# A nanobody against a bleomycin resistance protein

The surface this nanobody covers on its target, a bleomycin resistance protein from Bacteroidota, combines strands with loops and mixes hydrophobic and charged side chains. Structures and effects on binding alike are computed, not measured.

Target: MLTSINPKLPMRNKAASREFYIEKLGFSFFGNADYDGYLMVEKESIQIHFFEFKELNPLENYGQVYIRTNNIEDWYKLAIDMNLMLPKAGHLEIKPWGMKEFSLLDPDHNLLTFGQDI

Starting nanobody: QVQLQESGGGLVQAGGSLRLSCAASGTISRFIAHGWYRQAPGKERELVAGITSDGSTYYADSVKSRFTISRDNAKNTVYLQMNSLKPEDTAVYYCAAWVYGIHITEYWGQGTQVTVSS

This is the structural model for those sequences.
């Protein structure tokens, strides 16, 4: 039996990723040690991991996750109140595939899409 | 780069029909979905009908059984057949498309006016 899966996304600067996920989005640090070149964060039942890749070109970053939630309006309000970066197509909208969604870009242009069943 | 152009709007008597067309120009490498949205004066934009790449469709409750979305893959054109039109259907209708890339990219048309007189 498989028990879990956690995405691993690139980051150029660990301090920037900590600020975005922990200070602004309210995730917590995860792990027994603070490993160099690696970051693990968690919120409720989900974890996201980051590996250092200083040469990453953010405009070519395909890193992304889909985060399902039952309180999407609260997350959208947080994103707006914290002045987080939304891509042009990232504002809260009902989509033709039966989801209400919005998206964020983290400091490395990893795409976080939040989705809720309609 | 994709451009969407709506056509087929206009003035129609209640009970009448109109067929909207949304022609896509440019290269669409991997489309995800198309949608028709509408916005009446003083109201928020709403999804009216959607069609995904696998052919699944969505309709808002207010238009079910009266509106039909369809797509002609050869012409890169999406249609909205609107029957039994009501004054409440008066709005600017927008075509939208979602295309897979590094991030999902959305494209919007300029809109076409539909006016239903009683």
């Amino acid at each position: 039996m498989l028990t879990s899966i956690n995405p691993k996304l690139p980051m150029r600067n660990k301090a920037a990723s900590r600020e975005f996920y922990i200070e602004k989005l309210g995730f917590s640090f995860f792990g027994n040690a603070d490993y160099d070149g690696y970051l693990m964060v968690e919120k409720e039942s989900i974890q996201i991991h980051f590996f250092e890749f200083k040469e990453l070109n953010p405009l070519e970053n395909y890193g992304q996750v889909y985060i399902r939630t039952n309180n999407i309006e609260d997350w959208y309000k947080l994103a707006i109140d914290m002045n987080l970066m939304l891509p042009k197509a990232g504002h809260l909208e009902i989509k033709p595939w039966g989801m209400k969604e919005f998206s964020l870009l983290d400091p490395d242009h990893n795409l976080l899409t939040f989705g809720q069943d309609i | 780069q994709v451009q969407l152009q709506e056509s087929g709007g206009g003035l129609v008597q209640a009970g009448g029909s109109l067929r909207l067309s949304c022609a896509a120009s440019g290269t669409i490498s991997r489309f995800i979905a198309h949608g028709w949205y509408r916005q009446a004066p003083g109201k928020e934009r709403e999804l009216v009908a959607g069609i995904t790449s696998d052919g699944s469709t969505y309709y808002a409750d207010s238009v079910k059984s009266r509106f039909t979305i369809s797509r002609d893959n050869a012409k890169n054109t999406v249609y909205l057949q609107m029957n039994s039109l009501k004054p409440e259907d008066t709005a600017v209708y927008y075509c939208a498309a979602w295309v897979y890339g590094i991030h999902i990219t959305e494209y919007w048309g300029q809109g076409t006016q539909v006016t239903v007189s009683s």

Numbering runs sequentially along each chain, without an antibody scheme. Each candidate alters the template, meaning the best nanobody so far.

## CDR1 and CDR3 beside the target's W97

In CDR1, I32 rests against target W97, while G101 in CDR3 grazes target Y62. Is I32D with G101D worth pursuing? Not for binding, which is predicted to stay about the same. Neither aspartate finds a steady partner, though binder Y100 now reaches W97, perhaps offsetting the loss. The template stays.

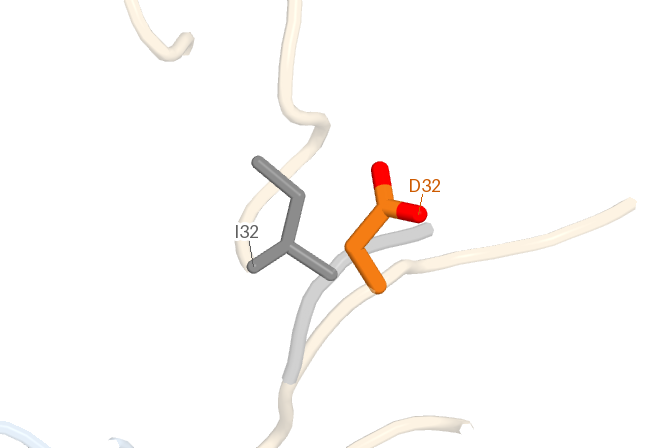
I32D with the old binder laid onto the new pose and no target residue near enough to draw; close-ups show old side chains gray, new ones orange and target residues blue. Only one of the repeated predictions is pictured each time, with dashes for its possible hydrogen bonds; the discussion ignores those that don't recur across predictions.

In CDR3, I102 lies against target E60 and Y62, and I104 skims target A89. True or false: I102K with I104L changes binding very little. False; predicted binding improves greatly, and this becomes the template. K102 keeps the Y62 contact and hydrogen-bonds to the target backbone at L59 and N61, while its own backbone bonds to target Q64. L104 settles against W97. Lysine's amine plausibly suits the loop's carbonyls, but either change could contribute.

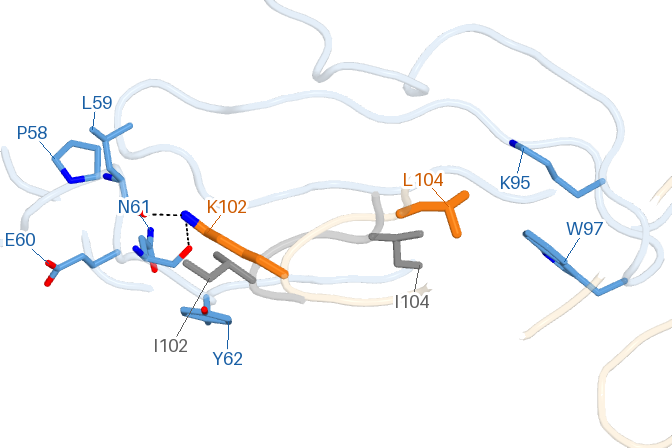
I102K and I104L with target P58 to Y62, K95 and W97.

I32R replaces the isoleucine on target W97, and G35E, also in CDR1, replaces a glycine that brushes target P96. Is this candidate a stronger binder or a weaker one? Far weaker, by prediction, and no reliable pose emerges. Large charged side chains may fit poorly beside these two rings.

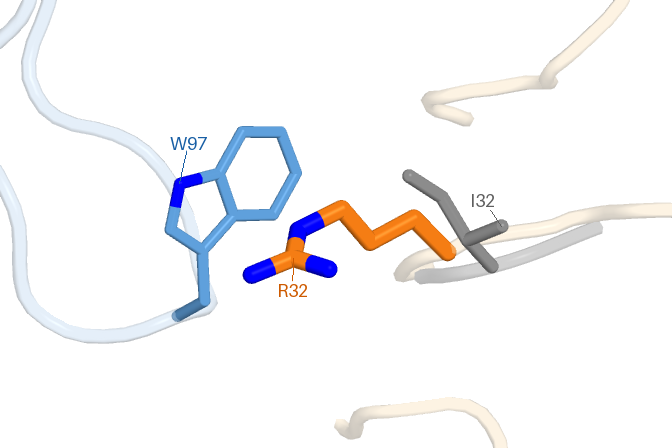
I32R laid onto the earlier design's pose, with target W97.

In CDR1, F31 has no lasting target contact, while A33 meets target P96 and W97. Is F31I with A33G worth pursuing? Not for binding; the prediction hardly moves, and neither change is kept. I31 stays unengaged, G33 only grazes P96, and binder W98 adds a contact with target E93. The alanine's methyl group appears dispensable here.

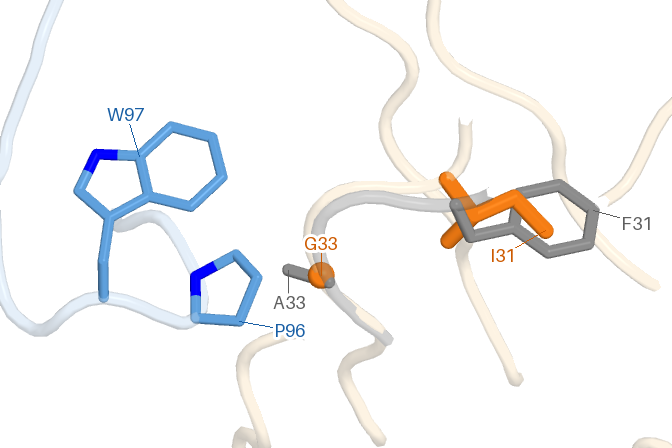
A33G and F31I with target P96 and W97.

## Facing the target's P96 and Y62

W98 in CDR3 lies across target K95, P96 and W97. True or false: W98E changes binding very little. False; predicted binding deteriorates sharply, leaving no dependable pose. Glutamate might seem a partner for K95, but it probably cannot replace a broad ring covering all three residues.

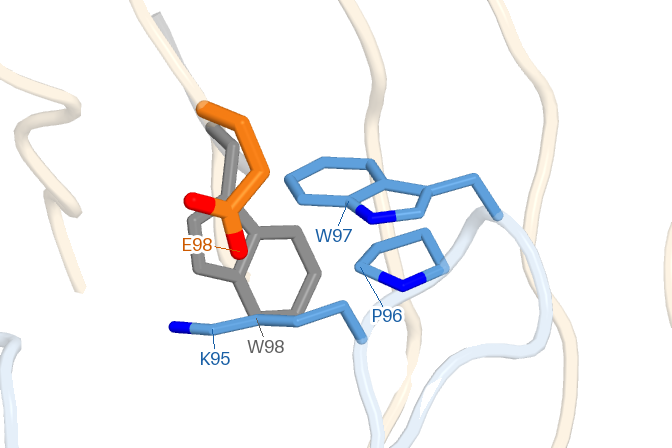
W98E with target K95, P96 and W97.

K102V replaces the lysine that touches target Y62 and bonds to L59, N61 and Q64. Is the candidate stronger or weaker? Weaker, in the prediction. Valine keeps only Y62, and binder H103 loses target L111. This lone change suggests that lysine's reach and hydrogen bonds matter beyond simple packing.

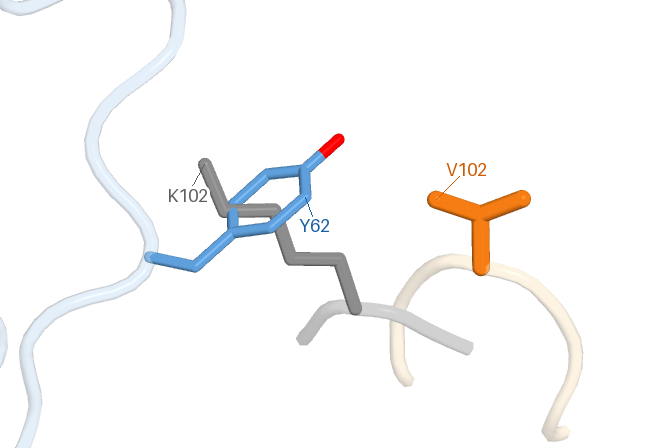
K102V with target Y62, the old binder laid onto the new pose.

G35 in CDR1 just reaches target P96, and Y100 in CDR3 has no steady partner. Is G35P with Y100R worth pursuing? No, it is predicted to bind far worse, with no trustworthy pose. Proline could distort the backbone or crowd P96, although the arginine cannot be cleared of blame.

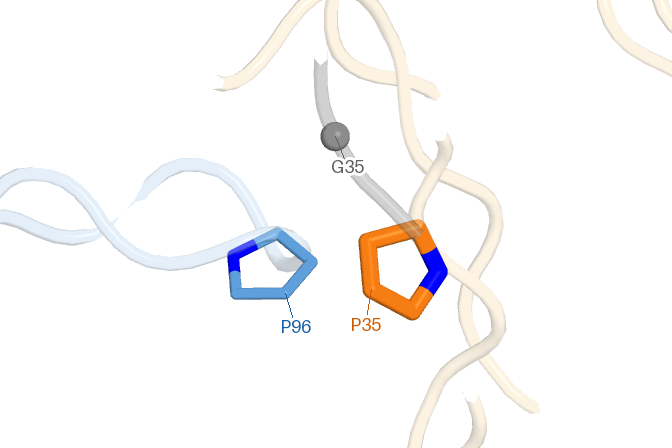
G35P with target P96.

H34 in CDR1 brushes target P96, while K102 holds the target loop around Y62. True or false: H34F with K102A changes binding very little. False; modelled binding deteriorates. F34 still only brushes P96, and A102 retains Y62 without the hydrogen bonds. Binder Y58 and H103 also lose target I118 and L111, respectively. The resemblance to K102V points toward the missing lysine.

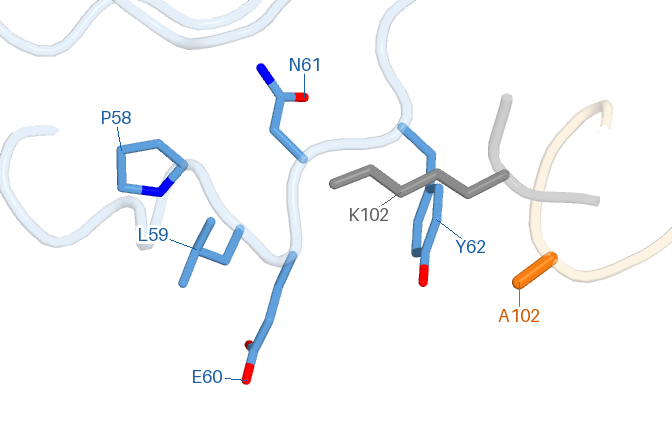
K102A with target P58 to Y62.

G50 in CDR2 grazes target P96, and binder W98 covers target K95 to W97. Does G50V with W98L make a stronger binder or a weaker one? A much weaker one is predicted, with no settled pose. Leucine may be a poor substitute for a flat ring, valine may crowd P96, or both.

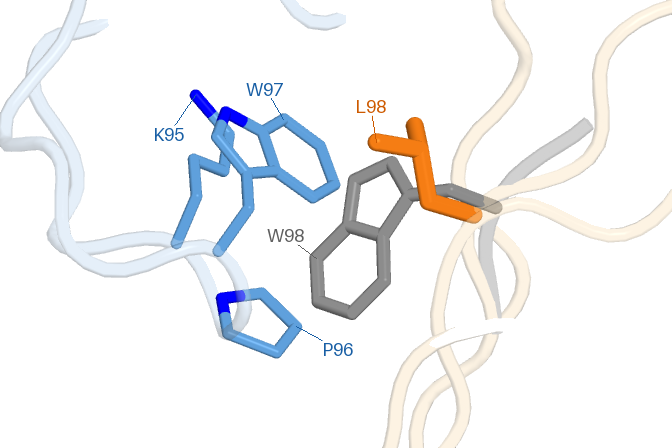
W98L laid onto the earlier design's pose, with target K95, P96 and W97.

## Along CDR3 and over to CDR2

T105 in CDR3 makes no steady contact with the target. Is T105E worth pursuing? Yes, it is predicted to bind better and becomes the template. E105 has no steady partner either, and binder K102 loses its bond to target Q64, so the contacts do not explain the gain.

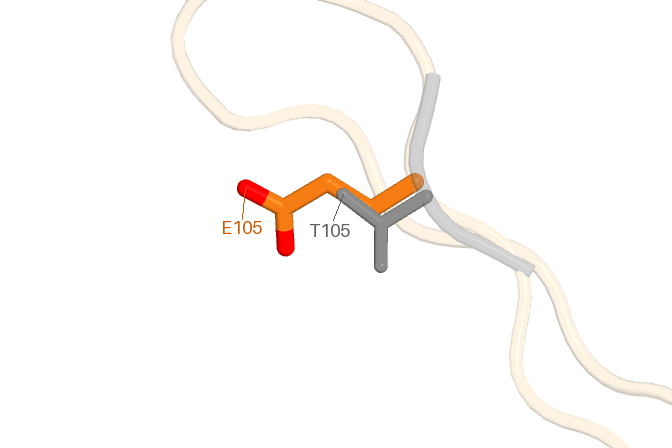
T105E, with no target residue near enough to draw.

Y58 in CDR2 leans on I118, the target's last residue. True or false: Y58F changes binding very little. True, as computed, so the template stays. Phenylalanine keeps the I118 contact, suggesting that the hydroxyl adds little.

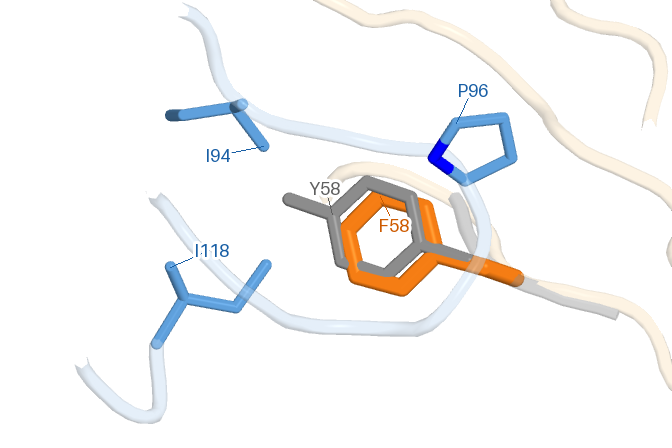
Y58F with target I94, P96 and I118.

In CDR3, W98 spans target K95 to W97, while Y100 has no stable partner. Is W98Y with Y100Q stronger or weaker? Stronger, by prediction, and both changes enter the template. Y98 covers the same three residues, Q100 remains free, and binder K102 regains its bond to target Q64. A smaller aromatic ring seems sufficient, though neither change can be credited alone.

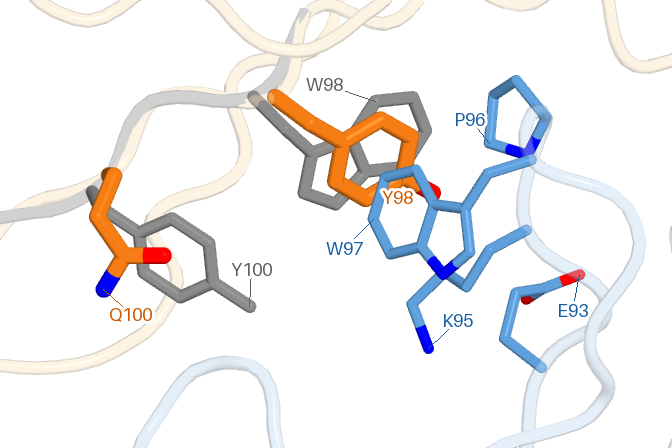
W98Y and Y100Q with target E93, K95, P96 and W97.

## Across the binding loops

Binder Y98 covers target K95 to W97, and K102 bonds to target L59, N61 and Q64. Is Y98S with K102E worth pursuing? No, predicted binding is far worse. S98 keeps only W97, and E102 merely skims L59, Y62 and Q64. Binder E106 forms a salt bridge with target K95 but also nears the like-charged E93. Serine probably covers too little, and glutamate cannot donate hydrogen bonds to carbonyls.

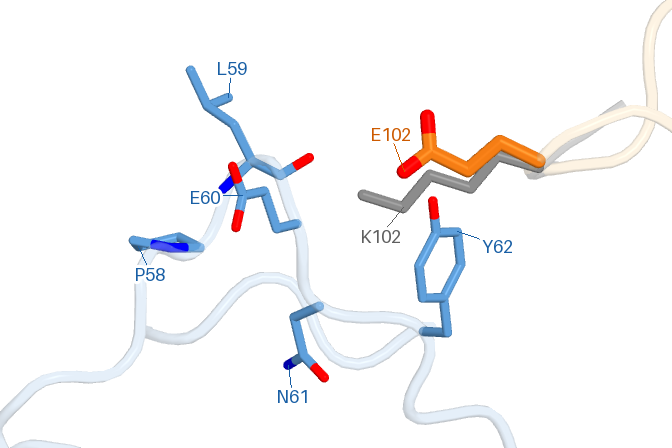
K102E with target P58 to Y62.

A33 in CDR1 sits on target P96 and W97, and K102 grips the target loop from L59 to Y62. True or false: A33D with K102R changes binding very little. False; computed binding deteriorates. D33 keeps only W97, which binder I32 no longer touches. R102 lies along the loop and retains the bonds to L59 and Q64, but not N61. Either a charge beside the target's rings or arginine's different geometry could be responsible.

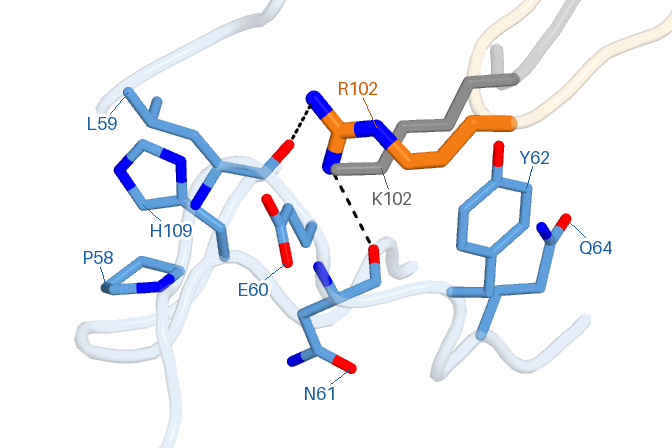
K102R with target P58 to Y62, Q64 and H109.

I28 in CDR1 has no steady partner, and Y58 in CDR2 touches target I118. Is I28V with Y58F stronger or weaker? Neither; it is predicted to bind about equally and is not kept. V28 stays unengaged, while F58 touches target G98 as well as I118. Binder H103 and L104 pick up target L105 and K95, respectively, so extra contacts need not bring a predicted gain.

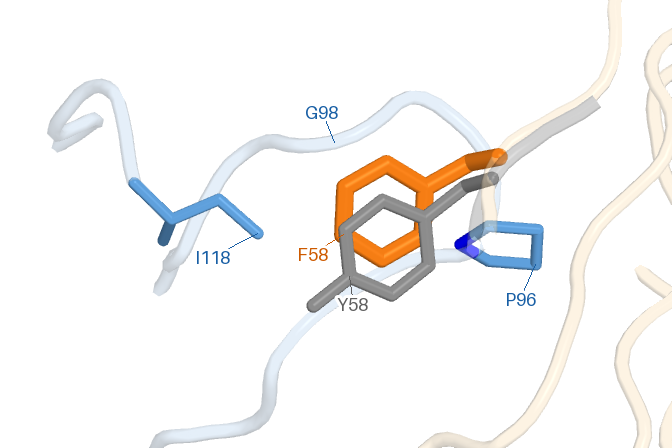
Y58F with target P96, G98 and I118.

In CDR3, Y98 lies over target K95 to W97, and L104 presses on W97. Is Y98W with L104N worth pursuing? No, it is predicted to bind far worse. W98 keeps all three contacts, but N104 leaves W97 and only grazes target A89. Because tryptophan served in earlier templates, losing the hydrophobic leucine is the likelier cause, though it is not tested alone.

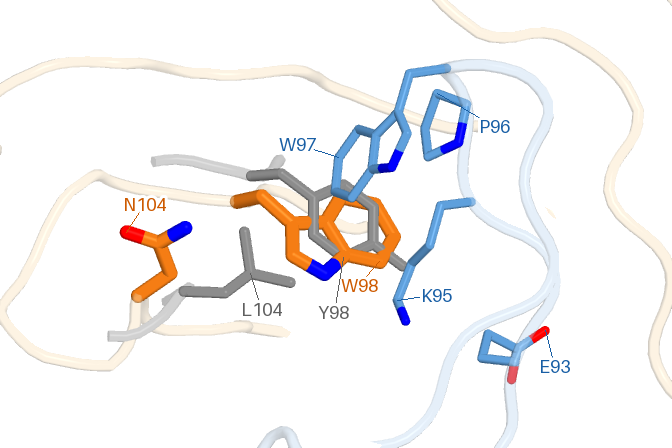
Y98W and L104N with target E93, K95, P96 and W97.

## What the target wants

The best design carries W98Y, Y100Q, I102K, I104L and T105E. It has a confidently modelled interface and is predicted to bind far better than the start.

Final nanobody: QVQLQESGGGLVQAGGSLRLSCAASGTISRFIAHGWYRQAPGKERELVAGITSDGSTYYADSVKSRFTISRDNAKNTVYLQMNSLKPEDTAVYYCAAYVQGKHLEEYWGQGTQVTVSS

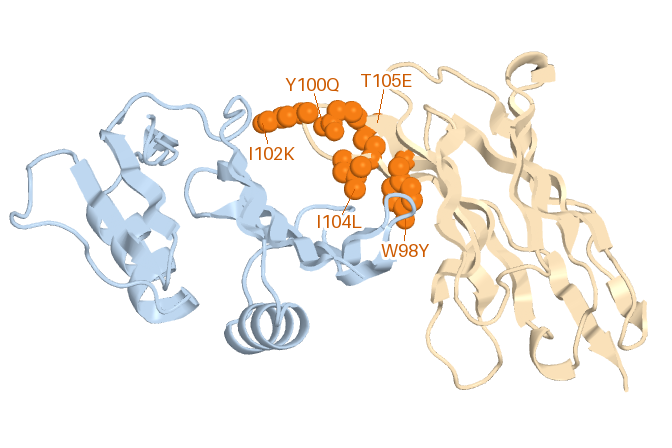
The final complex, with the target pale blue, the binder pale orange and side chains that differ from the start as orange spheres.

The predictions favor an aromatic ring at binder position 98 over target K95, P96 and W97, probably supported by a hydrophobic leucine at 104. At 102 they favor lysine, which reaches the target backbone at L59 and N61. Glutamate at 105 helps for no visible reason, and either tyrosine or phenylalanine serves at 58. In the framework, Y37 and L47 meet the target's E93 to P96 stretch and R45 forms a salt bridge with E93, though none of the three is varied.

The predictions argue against non-aromatic residues at 98 and short or acidic ones at 102. More tentatively, since the evidence comes from paired changes, they disfavor a polar residue at 104, a charge at 33, and replacing the glycines at 35 and 50 beside target P96.